Editing a minibinder against an actinomycete NUDIX hydrolase

Our target is a NUDIX hydrolase from Actinomycetes, possibly a single domain of the protein: MMLHRKTDELTQWEIPGGKLEPGEEPEQTAVRELREEVGVEVDIERRLGEREFFQGDCRMVYTWFLAAITSGRPEPLEPIHDRLSYHHVAEWADMVDQLSPNSRNFISEVSRGGISL

We begin with this 71-residue minibinder: RSLLDEVDRDPNRFFVQLHASQGELTPADRERLRRQAEEAVREFAALHGGTEAEARERLRRLGAPLELPPR

Structure prediction before any mutation:
């Protein structure tokens, strides 16, 4: 599942998610963000990994999960997302120019064995 | 059968990504991230074969952040 971000300045496909809030457990953040962005309740089935990256002068930490829908039907609920689609993960390597930097970080970690799928 | 294949076949399963800022890059952070990028290139070459130069290029095409921004 990917969300298509379309604004005047930016068009890209991205993995659902968001910013980890201070004092919130990562799994709780994931459940809340999915409720807000796609309107589904989920179970977090697996924590896939965590990796440092940089963005400008800032050190960033990314965390990935596998989620399963328990209730609801996925829809793009935020105005910045005009489309929701399922792309096979094998397609992601061929569409890197259309992916967000964050989604590219995930693909590179899978490709180097940093995330075992 | 891999988890990738299972996720691709099941519309109820998908990946989620969270991020958090950890502050500004220190000189120690920059050196650590540089070493991690070098290790990623070696690990990729070990998994997929080829030279480190080839692995570096393949990782760059996938969008891996292999070069730190200038100061």
């Amino acid at each position: 599942m990917m969300l298509h971000r379309k604004t005047d300045e930016l068009t890209q496909w991205e993995i659902p998610g968001g910013k980890l809030e201070p004092g919130e457990e990562p799994e709780q953040t994931a459940v809340r963000e999915l409720r807000e962005e796609v309107g589904v309740e989920v179970d977090i089935e697996r924590r896939l990994g965590e990796r440092e990256f940089f963005q400008g002068d800032c050190r960033m930490v990314y965390t990935w999960f596998l989620a399963a829908i328990t209730s609801g039907r996925p829809e793009p609920l935020e105005p910045i997302h005009d489309r929701l689609s399922y792309h096979h993960v094998a397609e992601w390597a061929d569409m890197v120019d259309q992916l967000s930097p964050n989604s590219r970080n995930f693909i590179s970690e899978v490709s180097r064995g940093g995330i075992s799928l | 059968r891999s988890l990738l294949d299972e996720v691709d076949r099941d519309p109820n399963r998908f990946f989620v990504q969270l991020h958090a800022s950890q502050g500004e890059l220190t000189p120690a952070d920059r050196e650590r991230l540089r070493r991690q990028a070098e290790e990623a290139v070696r690990e990729f070459a070990a998994l997929h074969g080829g030279t480190e130069a080839e692995a570096r290029e393949r990782l760059r095409r996938l969008g891996a952040p292999l070069e730190l921004p200038p100061r």

Every structure and outcome here is an in silico prediction, based on a model's assessment of the interface and not on measurement.

Let's look at the site. The binder lays a long strand between two stretches of the target, making backbone hydrogen bonds to Gly18 and its neighbours on one side and to the strand from Arg59 to Ile69 on the other. The binder's first helix rests near the target's His88, Val89 and Leu117. Its second helix crosses the target's Glu52 and reaches Arg112, while its loops gather around the target's Phe54.

We start in the first helix, changing aspartate 8 to tryptophan. Computed binding stays about level. The aspartate touches the target's His88 and Val89 and hydrogen bonds to the Val89 backbone. Tryptophan gives up Val89 and lies against the target's Tyr86, His87 and His88, so the added aromatic contact may simply offset the lost bond. The starting design remains the parent sequence, the one on which we build each mutant.

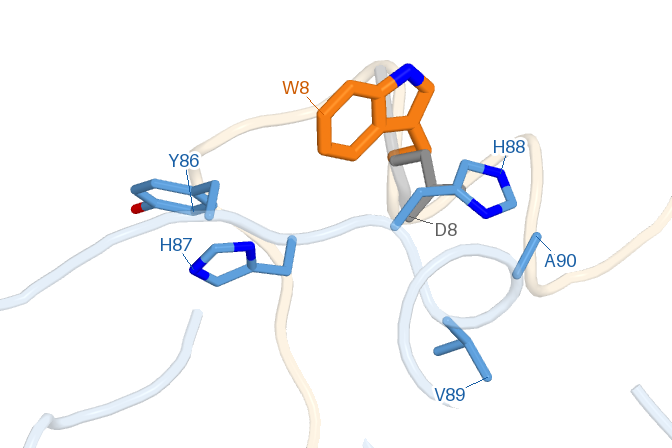
Aspartate 8 to tryptophan near the target's Tyr86, His87, His88 and Val89, with the old side chain gray, the new one orange and the target blue. Each close-up shows one of several predicted models, with close polar atoms joined by dashes; the text follows the consensus of the predictions, so the two can differ.

Now take aspartate 8 to phenylalanine. Predicted affinity is essentially unchanged. This smaller ring also loses the hydrogen bond, and it touches the target's His87 and His88. The surface seems to accept a ring without rewarding it, and we keep the aspartate.

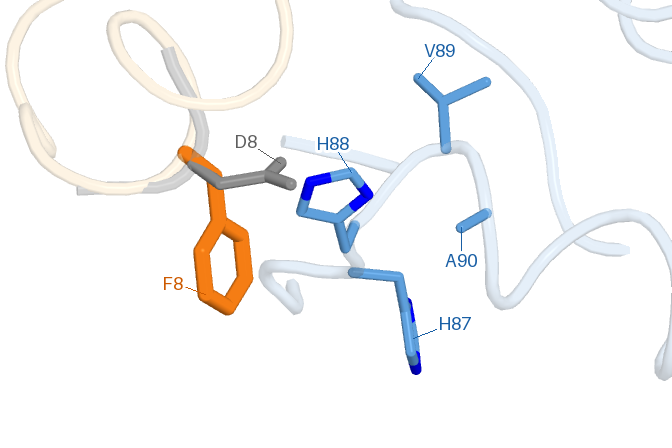
Aspartate 8 to phenylalanine beside the target's His87, His88 and Val89.

In the second helix, a mutant combines arginine 32 to leucine with leucine 33 to methionine. Computed binding goes down. In the parent sequence, Arg32 forms a salt bridge with the target's Glu52, despite sitting near the positive Arg59, and Leu33 rests on the target's Glu52 and Phe54. The mutant cannot be placed reliably, so we have no new contacts to read. Leucine cannot make a salt bridge, which is one plausible cause, but either edit could be responsible. Neither is kept.

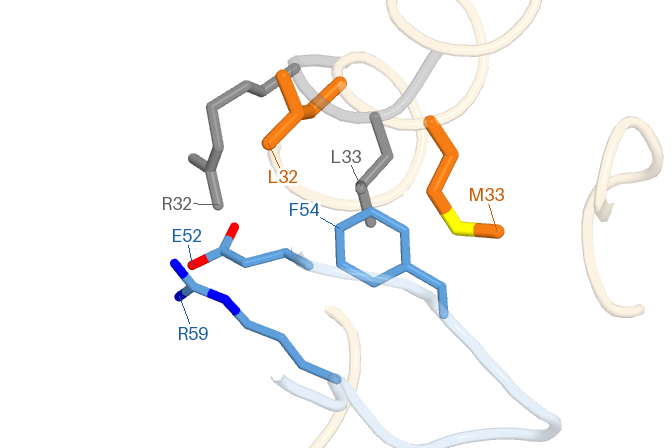
Arginine 32 to leucine and leucine 33 to methionine, with the target's Glu52, Phe54 and Arg59.

Next we pair aspartate 8 to tyrosine with glutamine 17 to asparagine, and predicted affinity hardly moves. Tyrosine meets the target's His87 and His88, as phenylalanine does. In the binder's strand, Gln17 sits among the target's Ile15, Tyr62, Trp64 and Asn102, hydrogen bonding to Trp64 and the Asn102 backbone. The shorter asparagine loses those bonds but keeps the packing and the backbone pairing. The bonds may be dispensable, or a new one from the binder's Asp5 to the target's His88 may compensate. The parent sequence stands.

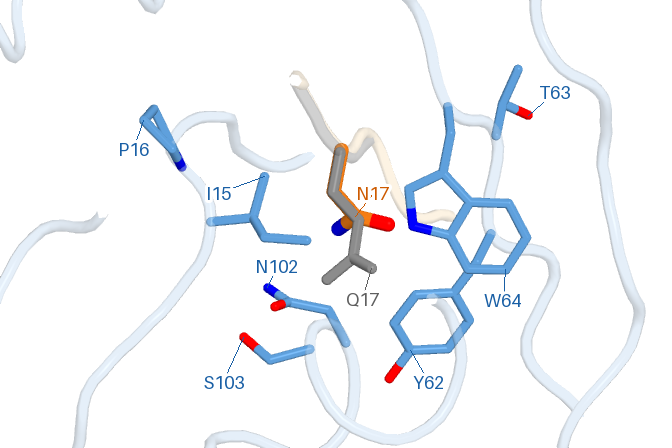
Glutamine 17 to asparagine among the target's Ile15, Tyr62, Trp64 and Asn102.

Further along the strand, we change histidine 19 to threonine and glutamine 22 to glycine. Predicted affinity rises. His19 contacts the target's Gly18, Lys19, Met60 and Tyr62, whereas threonine packs only against Tyr62. Glycine gives up the glutamine's contact with the target's Arg59 and Val61. Both positions keep their backbone pairing, although the binder's Asp29 loses its salt bridge to the target's Arg59. Threonine suits strands, and smaller side chains may let this one settle more easily, but we cannot divide the credit. Both edits enter the parent sequence.

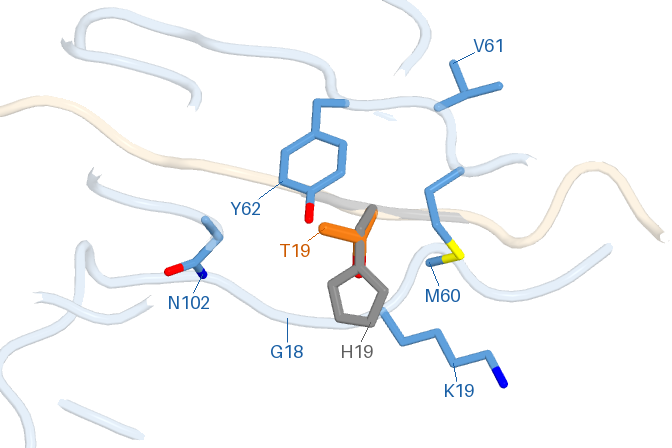
Histidine 19 to threonine near the target's Gly18, Lys19, Met60 and Tyr62.

Where the strand begins, we try proline 11 to glutamate with arginine 13 to lysine. Computed binding holds steady. Glutamate keeps the proline's packing and backbone hydrogen bond with the target's Tyr86. Lysine preserves the salt bridge to the target's Glu45 and the contact with Ala68, while letting go of Leu66. The new residues do much the same jobs as the old ones, and we leave them behind.

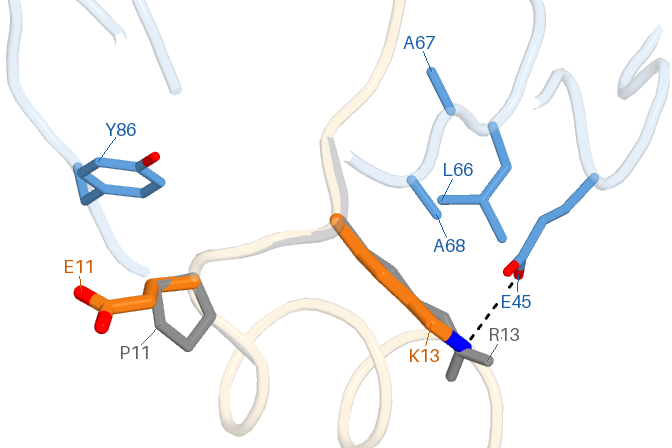
Proline 11 to glutamate and arginine 13 to lysine, with the target's Glu45, Leu66, Ala68 and Tyr86.

What about alanine 28 to glutamate, in the second helix? There is no real change in predicted affinity. Neither side chain makes lasting contact with the target, so the new charge has no evident partner. Alanine stays.

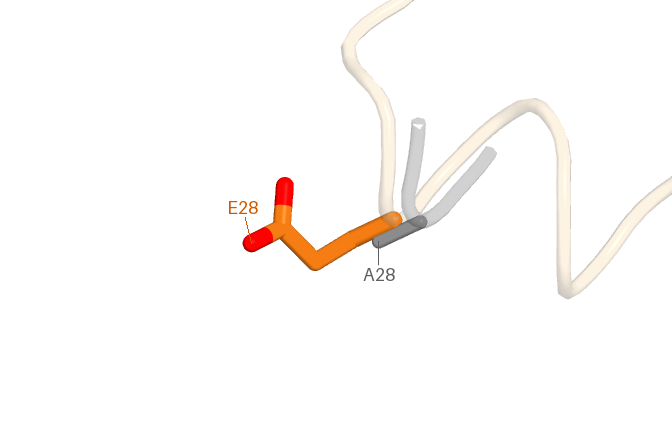
Alanine 28 to glutamate, with no target residue near enough to draw.

Back on the strand, we change glycine 22 to tryptophan, and computed binding goes down. The backbone bond to the target's Arg59 survives, and the ring adds packing against Arg59 and Val61. Elsewhere, the binder's Gln36 loses touch with the target's Arg51. Extra contact is not automatically useful, and a side chain here may hinder how the binder seats itself. We retain glycine.

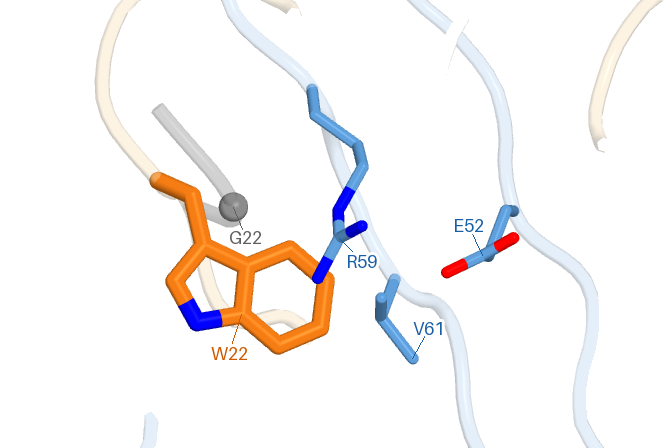
Glycine 22 to tryptophan beside the target's Glu52, Arg59 and Val61.

Another mutant carries leucine 4 to methionine and arginine 32 to methionine. Its predicted affinity falls. In the first helix, Met4 touches the target's Val89 and Leu117 just as leucine does. Met32, however, only grazes the target's Glu52, and the salt bridge is gone. Both mutants lacking Arg32 fare worse, which suggests that its charge matters, although each also carries another edit. This pair is dropped.

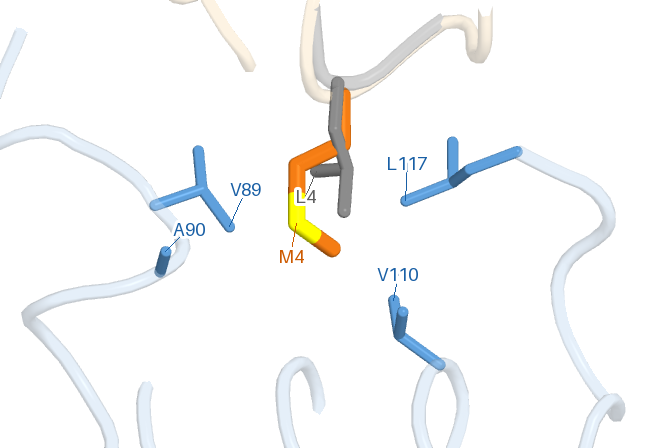
Leucine 4 to methionine near the target's Val89 and Leu117.

With glycine 22 to asparagine, predicted affinity falls. Asparagine keeps the backbone pairing, adds a hydrogen bond to the target's Arg59, and packs against Arg59 and Val61. Meanwhile the binder's Leu25 comes away from the target's Phe54. Since a modest polar residue and a large aromatic one both do worse than glycine, I infer that this position favors having no side chain, for either room or backbone freedom. Glycine remains.

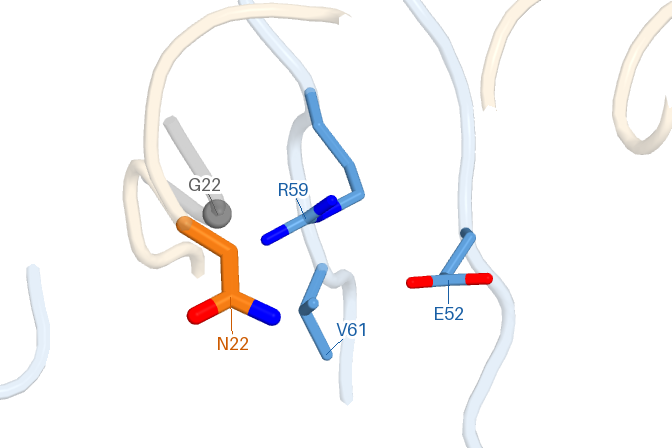
Glycine 22 to asparagine beside the target's Glu52, Arg59 and Val61.

Now we combine arginine 13 to asparagine with threonine 19 to leucine. Computed binding comes out about the same. Asparagine loses the salt bridge to the target's Glu45 and only brushes Leu66, Ala67 and Ala68. Leucine keeps the backbone pairing and reaches the target's Met60 as well as Tyr62. Either both positions are tolerant or a loss and a gain cancel. We carry neither edit forward.

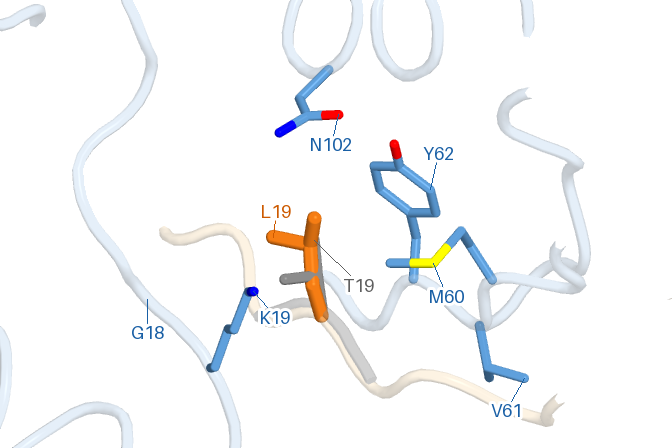
Threonine 19 to leucine near the target's Gly18, Met60 and Tyr62.

Changing aspartate 8 to glycine leaves predicted affinity roughly where it is. In the current parent sequence the aspartate just rests against the target's His88, and glycine scarcely reaches it. With large rings and no side chain at all giving similar results, this position appears to contribute little. We stay with aspartate.

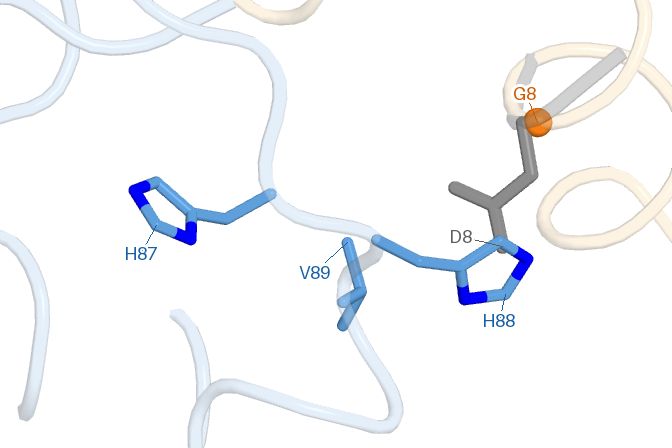
Aspartate 8 to glycine near the target's His87, His88 and Val89.

We then put aspartate 8 to phenylalanine together with leucine 25 to phenylalanine. Computed binding goes down. Phe8 meets the target's His87 and His88, as before. Leu25, in the loop after the strand, nestles against the target's Phe54, Asp57, Cys58 and Arg59 and makes a backbone hydrogen bond with Asp57. Phe25 retains only the Phe54 contact. The edit at position 8 is neutral alone in an earlier parent sequence, so the likelier cause is a rigid ring fitting poorly at 25. Both edits are discarded.

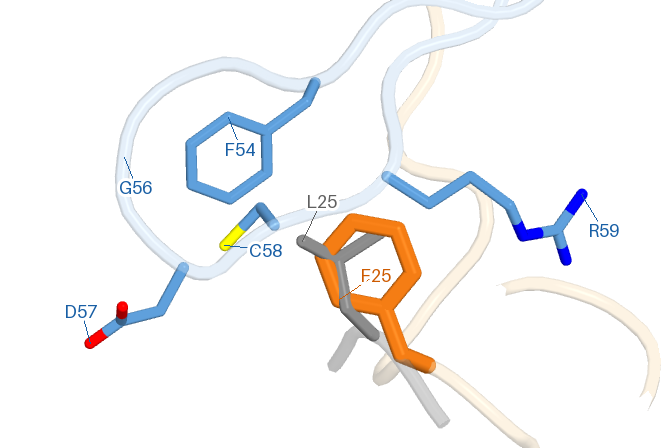
Leucine 25 to phenylalanine, with the target's Phe54, Asp57, Cys58 and Arg59.

Near the binder's C-terminus, we change proline 69 to methionine. Predicted affinity falls. Proline lies against the target's Phe54, but methionine finds no stable contact, and the binder's Pro65 loses Phe54 as well. Proline's ring restricts the backbone and packs well on aromatic faces, so it probably holds this tail in place. We keep it.

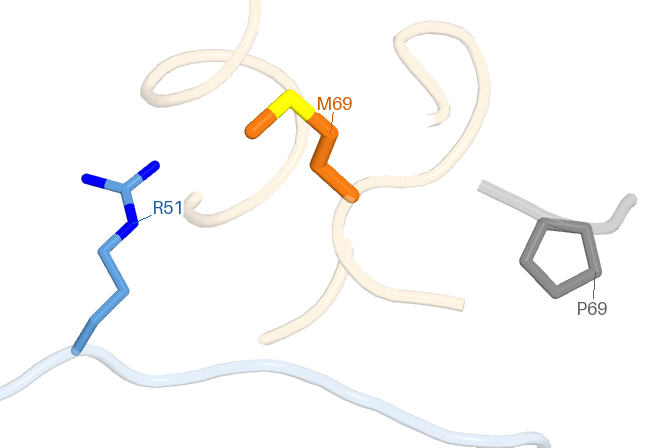
Proline 69 to methionine near the target's Arg51, with the old binder laid onto the new pose.

The next mutant has leucine 4 to alanine and glutamate 24 to proline, and its computed binding goes up. Alanine keeps contact with the target's Val89 but no longer reaches Leu117. Glu24 lies at the fringe of the target's Asp57, and proline lightly touches both Asp57 and Cys58. These small shifts do not explain the result. Proline may stiffen the loop leading to the binder's Leu25, and it removes a negative charge near another, but neither edit is tested alone. Both join the parent sequence.

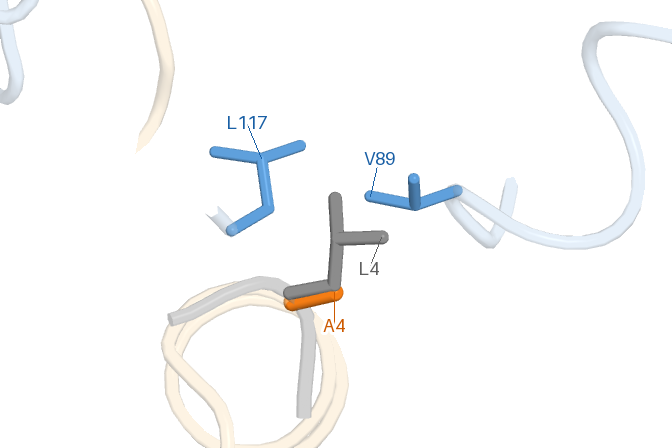
Leucine 4 to alanine beside the target's Val89 and Leu117.

In the strand, we change phenylalanine 15 to isoleucine. Predicted affinity rises. Phenylalanine contacts a hydrophobic cluster made of the target's Leu48, Leu66, Trp92, Phe106 and Leu117, and isoleucine keeps Leu48, Trp92 and Phe106. Some packing is lost elsewhere, but the binder's Leu3 now reaches the target's Leu48, and the binder's Glu6 forms a salt bridge with the target's Arg46, albeit close to the negative Glu45. A compact, beta-branched residue favors a strand and may give the first helix room to settle. This edit is carried forward.

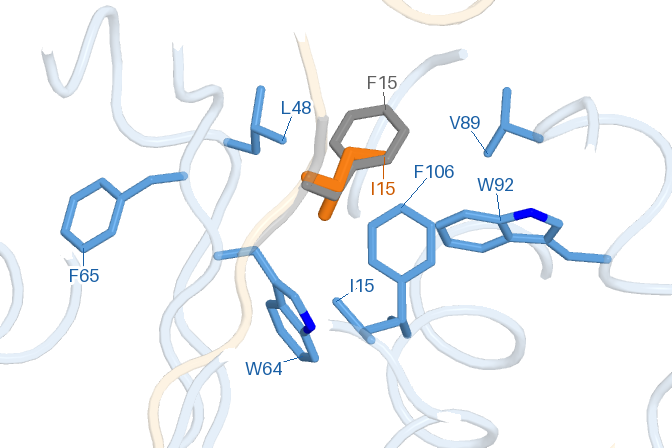
Phenylalanine 15 to isoleucine among the target's Leu48, Trp92 and Phe106.

On this parent sequence, we revisit alanine 28 to glutamate. Computed binding shows no appreciable change. Once again neither residue engages the target consistently, and alanine is retained.

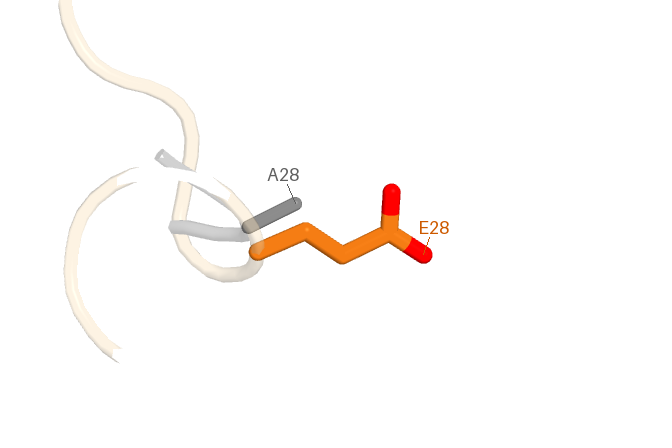
Alanine 28 to glutamate, with no target residue within drawing range.

The best design overall therefore carries leucine 4 to alanine, phenylalanine 15 to isoleucine, histidine 19 to threonine, glutamine 22 to glycine and glutamate 24 to proline. Its predicted affinity is far above that of the starting design, and its interface is modelled with confidence.

Here is its sequence: RSLADEVDRDPNRFIVQLTASGGPLTPADRERLRRQAEEAVREFAALHGGTEAEARERLRRLGAPLELPPR

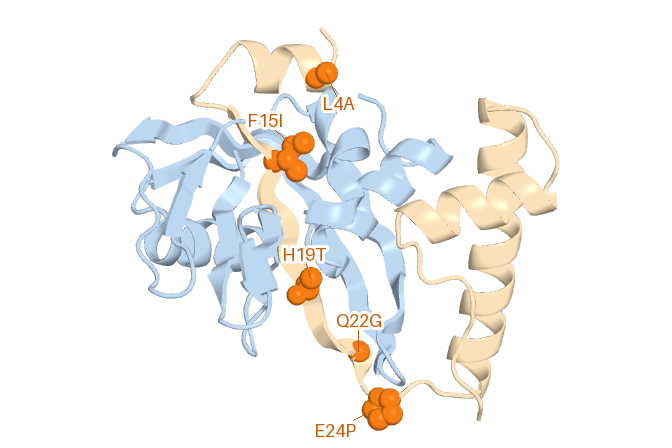
The final complex, with the target pale blue, the binder pale orange and the side chains that differ from the start as orange spheres.

So what does this target want? The predictions favor a binder strand paired along the target's backbone, with hydrophobic side chains facing hydrophobic patches. The binder's Phe14, Val16 and Leu18 fill that role around the target's Ala30, Leu34 and Phe65, though none is varied here. At binder position 15, compact isoleucine is preferred to phenylalanine. Position 22 does best as glycine, and threonine at 19, alanine at 4 and proline at 24 each belong to a favorable pair of edits.

Beyond the strand, the predictions favor leucine at binder position 25 and proline at 69, both against the target's Phe54, and probably a positive side chain at 32 facing the target's Glu52. Positions 8 and 28 offer little to gain. The changes to avoid are a side chain at 22, an aromatic ring at 25, a flexible residue in place of Pro69 and, more tentatively, a neutral residue at 32.